Engineer: The target is a Pseudomonadota protein containing an alkaline proteinase inhibitor/outer membrane lipoprotein Omp19 domain. Its sequence, possibly just one domain, is: MPTDAWVGQWNGPEGTFLKVAGSHGTYDLTLSNLDGPRSFKGTADGDTIRFERDGKPQVLRATNGEGTGMKWLADKTECLVVAPGEGFCRE

The starting binder is a 116-residue nanobody: QVQLVESGGGLVRTGGSLRLSCAASGSLSSNYLFKWYRQAPGLQREWIATIYRRGSTEYASSVEGRFTGSRENEETVYLYLNNLEPEDTAVYYCEVSDLFTPDSYWGQGTQVTVSS

What is the site like?

Analyst: On the target, it combines acidic E14 and D35 with nonpolar P13, L34, M70 and P84, spread over loops and strands, and a helical stretch holding K71 and W72. Numbering is sequential along each chain, with no antibody scheme. The structures and changes in binding described here are all predictions, not measurements. Each variant is compared with the incumbent, the best design so far.

Engineer: What does F to E at position 100, in the binder's CDR3, do?

Analyst: It ranks lower than the starting design. An aromatic ring gives way to an acid, but neither design is placed reliably on the target, so contacts cannot explain the drop.

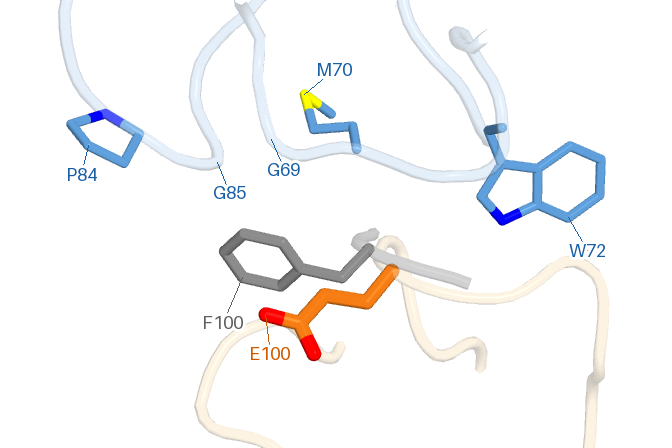
F to E at position 100, with the old side chain gray, the new one orange, and target G69, M70, W72, P84 and G85 blue. Only one of the repeated predictions is pictured each time, with dashes for its possible hydrogen bonds; a bond that most other predictions lack is treated as absent in the text.

Engineer: And S to D at position 30 with D to E at position 103?

Analyst: The ranking hardly moves, and the start remains the incumbent. CDR1 gains a negative charge and a CDR3 acid lengthens, still with no dependable pose.

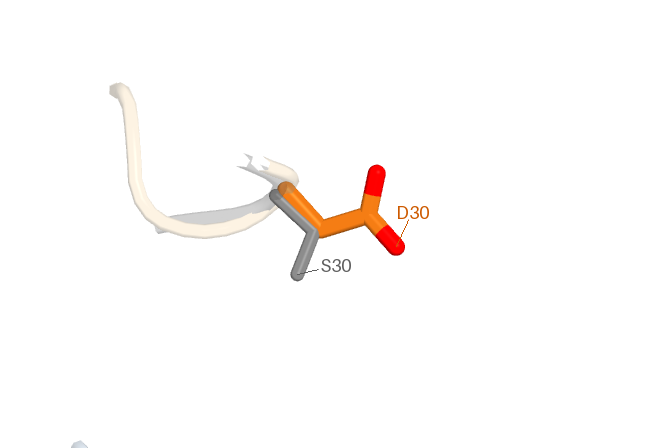
S to D at position 30, with no target residue near enough to draw.

Engineer: What about R to Y at position 53, in CDR2?

Analyst: That ranks lower. It trades a positive charge for an aromatic ring, though the placement is too uncertain to identify a lost partner.

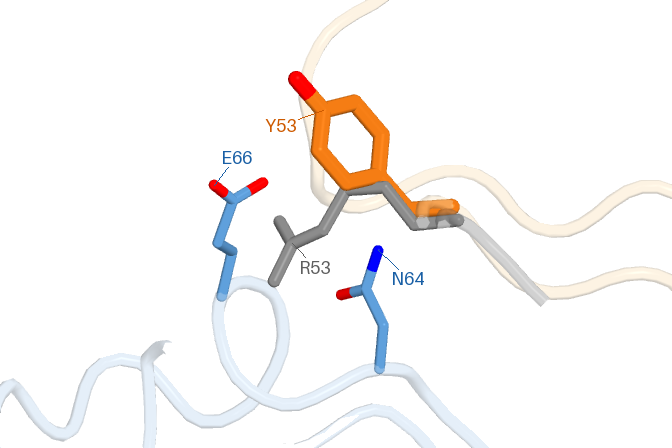
R to Y at position 53, with the old binder laid onto the new pose near target N64 and E66.

Engineer: D to L at position 98?

Analyst: This variant also ranks lower. Making this CDR3 acid hydrophobic leaves the pose unresolved, with no contacts to interpret.

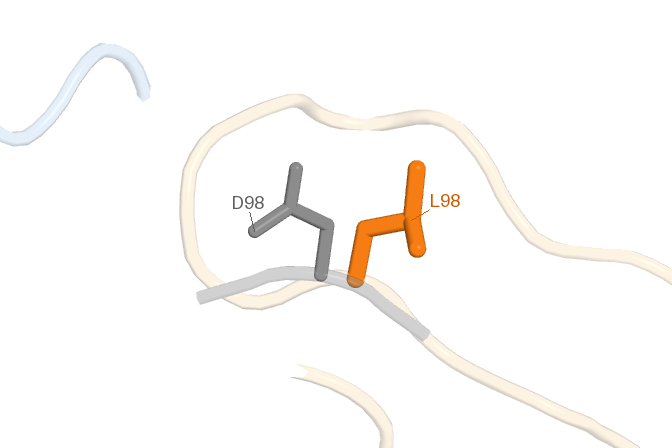
D to L at position 98, with no target residue within drawing distance.

Engineer: How about L to F at position 33 with G to P at position 55?

Analyst: The pair ranks higher and becomes the incumbent. A credible pose appears, with F33 in CDR1 lying against target E14, T16, N33 and L34. P55 in CDR2 makes no consistent contact. The ring may offer a broader packing surface while proline stiffens its loop, but their contributions cannot be separated.

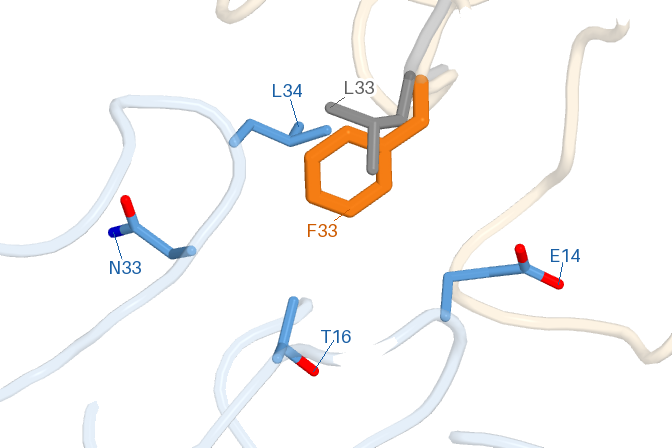
L to F at position 33, beside target E14, T16, N33 and L34.

Engineer: What happens with R to H at position 54, in CDR2?

Analyst: It ranks far lower. R54 rests against target D35 and R38, despite sharing the latter's charge, and with histidine the pose becomes unreliable. A shorter, mostly neutral side chain may be a poor partner for acidic D35.

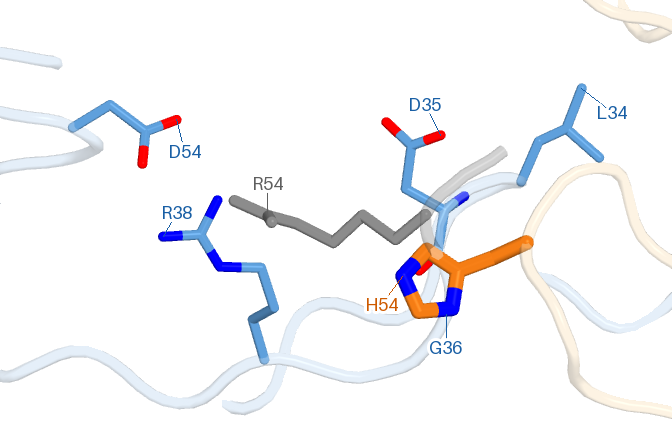
R to H at binder position 54, with target L34, D35, G36, R38 and D54.

Engineer: And S to N at position 97 with T to V at position 101, both in CDR3?

Analyst: Together they rank far lower. In the incumbent, S97 hydrogen-bonds to target E14, while T101 touches target K71 and has a backbone hydrogen bond with W72. The variant has no trustworthy pose, and this comparison alone cannot say which mutation is responsible.

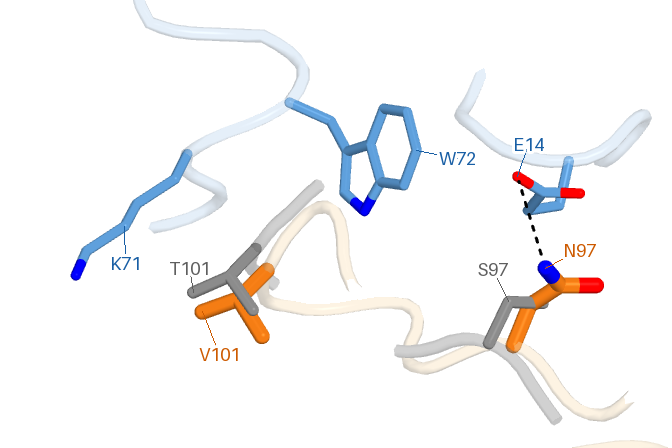
S to N at position 97 and T to V at position 101, with target E14, K71 and W72.

Engineer: What of Y to Q at position 52, R to W at position 54 and F to Q at position 100?

Analyst: That combination ranks far lower too. Beforehand, Y52 in CDR2 covers target L34 through P37, R54 meets target D35 and R38, and F100 lies against target M70, P84 and G85. Afterward the binder cannot be placed with confidence. Losing either ring or the charge could contribute.

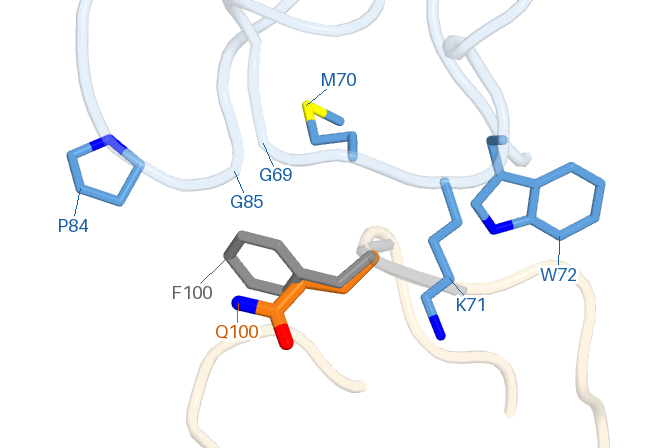
F to Q at position 100, with the variant laid onto the earlier pose near target M70, K71, W72, P84 and G85.

Engineer: And T to V at position 101 alone?

Analyst: It ranks about level and is not kept. Valine, similar in shape to threonine, preserves the contact with target K71 and the backbone bond with W72. The hydroxyl seems dispensable, which points to N97 as the likely problem in the earlier pair.

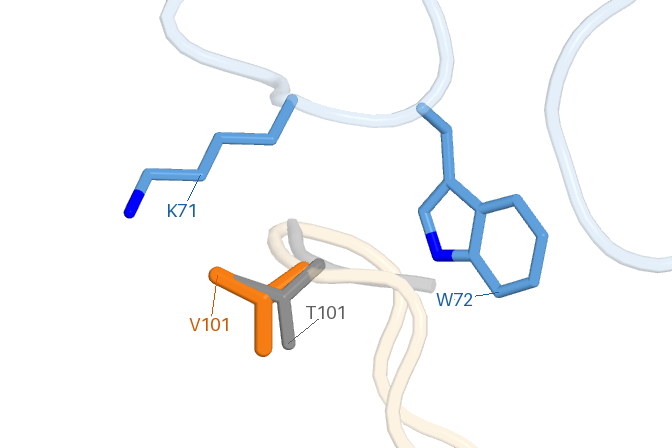
T to V at position 101, beside target K71 and W72.

Engineer: How do N to H at position 31 and S to P at position 56 fare?

Analyst: They rank higher, and both carry forward. In CDR1, N31 only grazes target L34, whereas H31 also brushes target P84 and G85. Position 56 in CDR2 has no lasting contact either way. Such light contacts do not clearly explain the gain.

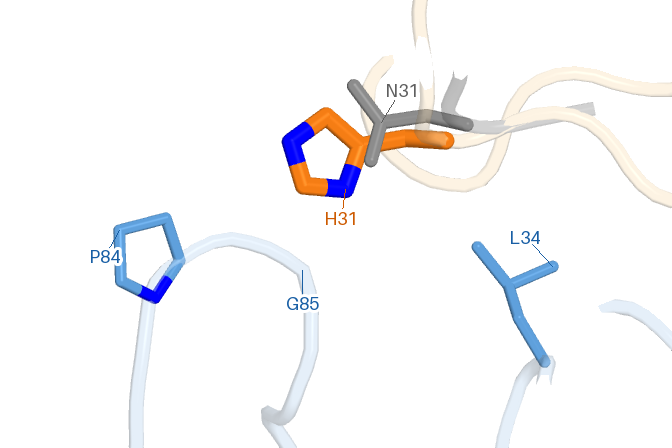
N to H at position 31, near target L34, P84 and G85.

Engineer: L to I at position 99, in CDR3?

Analyst: Isoleucine ranks higher and joins the incumbent. It keeps leucine's contacts with target P13 and L34, reaches M70 and G85, and adds a backbone hydrogen bond with W72. Branching nearer the backbone may fit this nonpolar patch better.

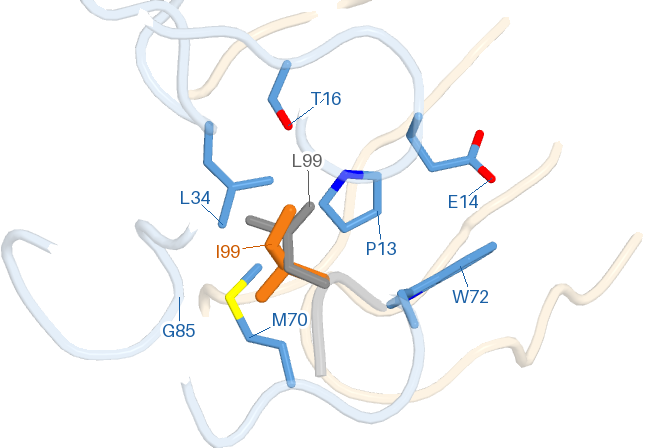
L to I at position 99, among target P13, L34, M70, W72 and G85.

Engineer: What about Y to M at position 32, F to V at position 100 and P to A at position 102?

Analyst: The trio ranks higher and is kept. V100 gives up the ring's packing against target M70, P84 and G85 but retains the backbone bond with K71. M32 still skims target L34, and A102 still meets target K71 and W72.

Elsewhere, binder H31, R54 and I99 gain packing against target P84, R38 and E14, respectively. Binder F33 and S97 lose packing against target N33 and E14, and binder D98 loses a backbone bond with target W72. The interface seems to resettle, and no single mutation can take the credit.

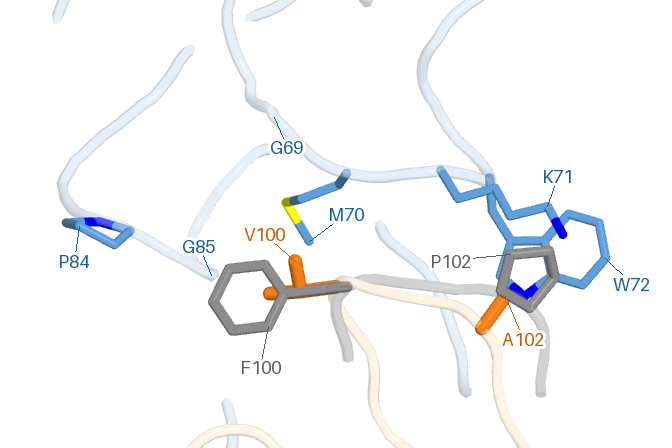
F to V at position 100 and P to A at position 102, with target M70, K71, W72, P84 and G85.

Engineer: And E to K at position 58, in CDR2?

Analyst: It ranks higher, giving a new incumbent. The glutamate has no stable contact, and lysine only brushes target G15. However, binder Y52 gains a hydrogen bond to the backbone of target E14, and binder R54 pairs its backbone with that of target L34. Y52 leaves target D35 and G36, and F33 leaves target T16. The charge reversal may suit a site bearing two acids, although K58 forms no salt bridge.

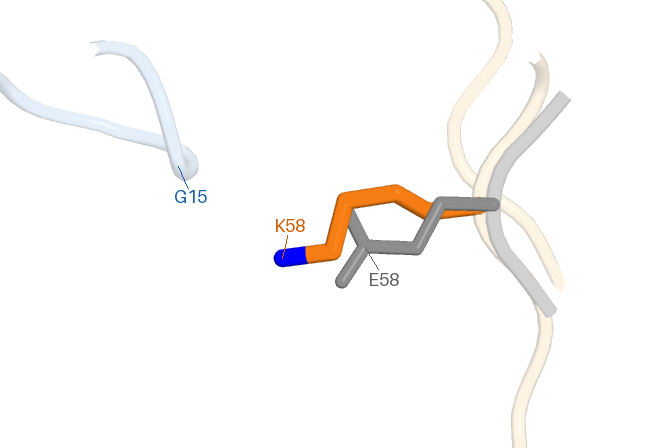
E to K at position 58, with the old binder laid onto the new pose near target G15.

Engineer: What comes of F to K at position 33, Y to W at position 52 and R to K at position 54?

Analyst: The variant ranks far lower. All three original residues engage target L34, and F33 and Y52 also contact target E14. With the replacements there is no reliable pose. A charge or a bulkier ring beside that leucine might disrupt the packing.

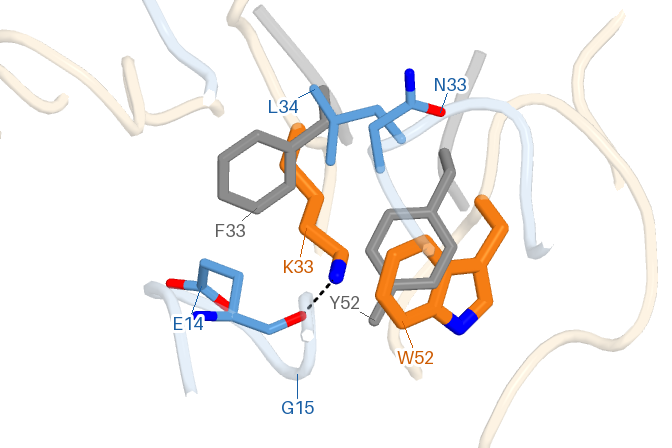
F to K at position 33 and Y to W at position 52, with target E14, G15, N33 and L34.

Engineer: M to Y at position 32 with V to F at position 100?

Analyst: Restoring these starting residues ranks far lower. Y32 barely reaches target L34, while F100 regains target P84 and G85. Binder F33 and Y52 recover some older packing, but H31 loses target P84, Y52 its bond to target E14, and R53 its packing against target D35. One or both rings may shift the binder, so added contact need not mean a better fit.

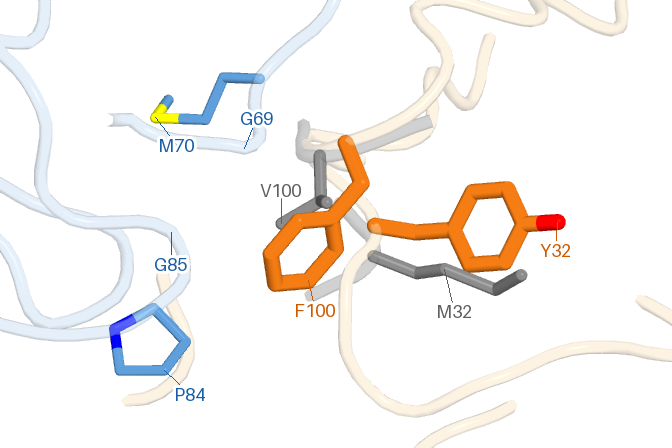
M to Y at position 32 and V to F at position 100, with target G69, M70, P84 and G85.

Engineer: How does S to R at position 97 do?

Analyst: Arginine ranks higher and is carried forward. By now the serine has no persistent contact, whereas R97 forms a salt bridge with target E14 and lies against W72. Binder R53 loses its packing against target D35. Length and positive charge, which asparagine lacks, plausibly let arginine serve both the acid and the ring.

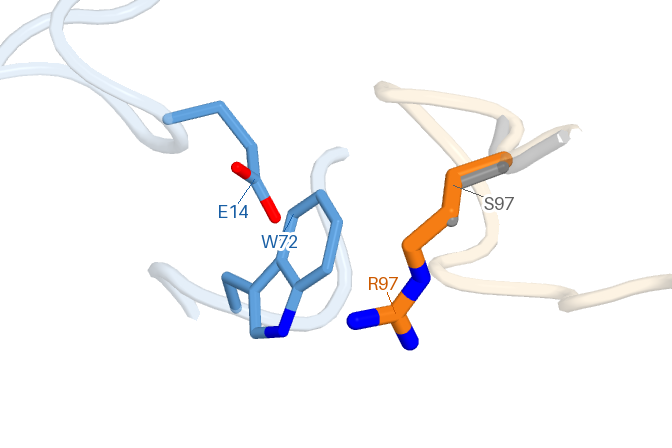
S to R at position 97, with target E14 and W72.

Engineer: And F to Y at position 33, R to Y at position 54 and I to L at position 99?

Analyst: These rank far lower. Y33 adds a hydrogen bond to target E14, but Y54 lacks the backbone bond with target L34, and L99 exchanges target W72 for E14 and M70. Any benefit from the new bond appears to be outweighed.

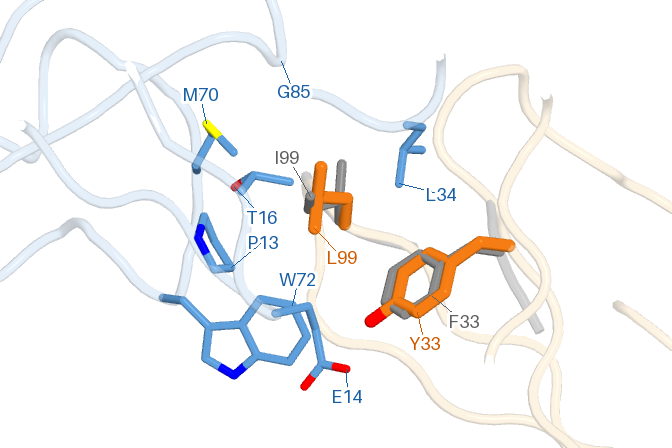
F to Y at position 33 and I to L at position 99, with target P13, E14, L34, M70 and W72.

Engineer: R to Y at position 54 by itself?

Analyst: It ranks far lower even alone. Tyrosine here keeps both the backbone bond with target L34 and the packing against D35, so those contacts do not explain the fall. Losing the positive charge beside D35 might.

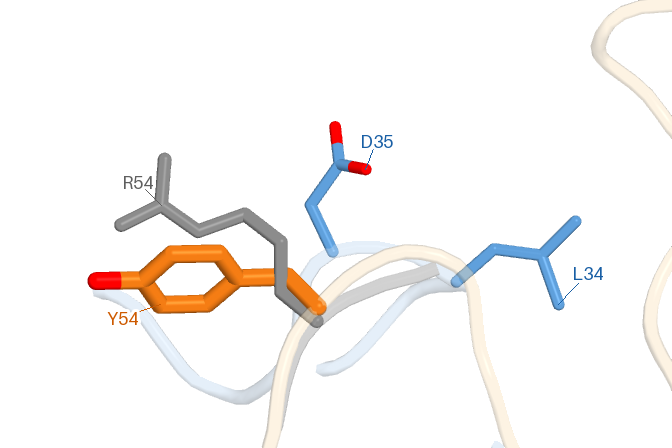
R to Y at position 54, beside target L34 and D35.

Engineer: And R to K at position 54?

Analyst: The two rank about equally, so arginine stays. Lysine keeps the same contacts with target L34 and D35, along with the charge. Set against histidine and tyrosine, this suggests that a flexible cation is what matters. It also makes K33 or W52 the likelier trouble in the earlier variant containing K54.

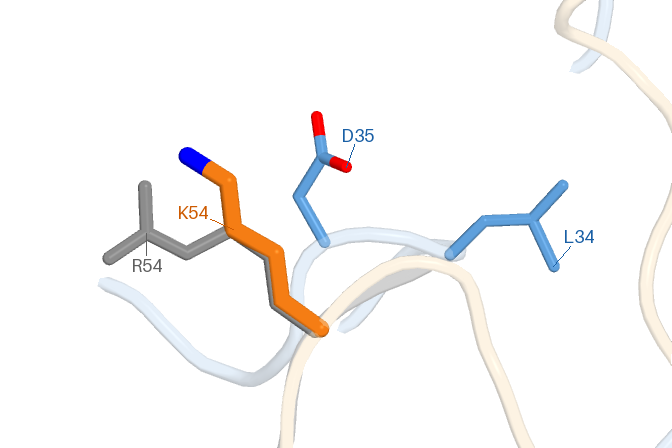
R to K at position 54, beside target L34 and D35.

Engineer: Which design is best overall?

Analyst: The incumbent that gained R97, which also carries H31, M32, F33, P55, P56, K58, I99, V100 and A102. It ranks far higher than the start, and its predicted interface is confident. Its sequence is: QVQLVESGGGLVRTGGSLRLSCAASGSLSSHMFFKWYRQAPGLQREWIATIYRRPPTKYASSVEGRFTGSRENEETVYLYLNNLEPEDTAVYYCEVRDIVTADSYWGQGTQVTVSS

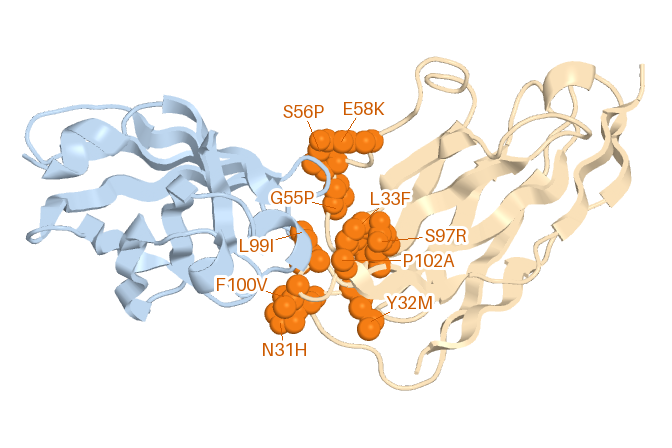
The final complex, with the target pale blue, the binder pale orange, and side chains that differ from the start as orange spheres.

Engineer: What does this target want from a binder?

Analyst: The predictions favor positive charges facing its two acids. Binder K35 and R97 form salt bridges with target E14, binder R53 forms one with target D35, and arginine or lysine suits position 54 alongside it. The backbones of binder positions 53 and 54 also hydrogen-bond to that of target L34.

They favor hydrophobic packing around that leucine, supplied by the binder's aromatic F33 and Y52 and branched I99, which also reaches target P13 and W72. Binder H31 meets target P84, while the compact V100 and A102 sit by target K71, though these three are only tested with other mutations.

They disfavor histidine or tyrosine at binder position 54, probably asparagine at 97, and the joint return of aromatic rings at 32 and 100. Every combination that replaces F33 or Y52 also ranks far lower, so keeping both is the cautious choice.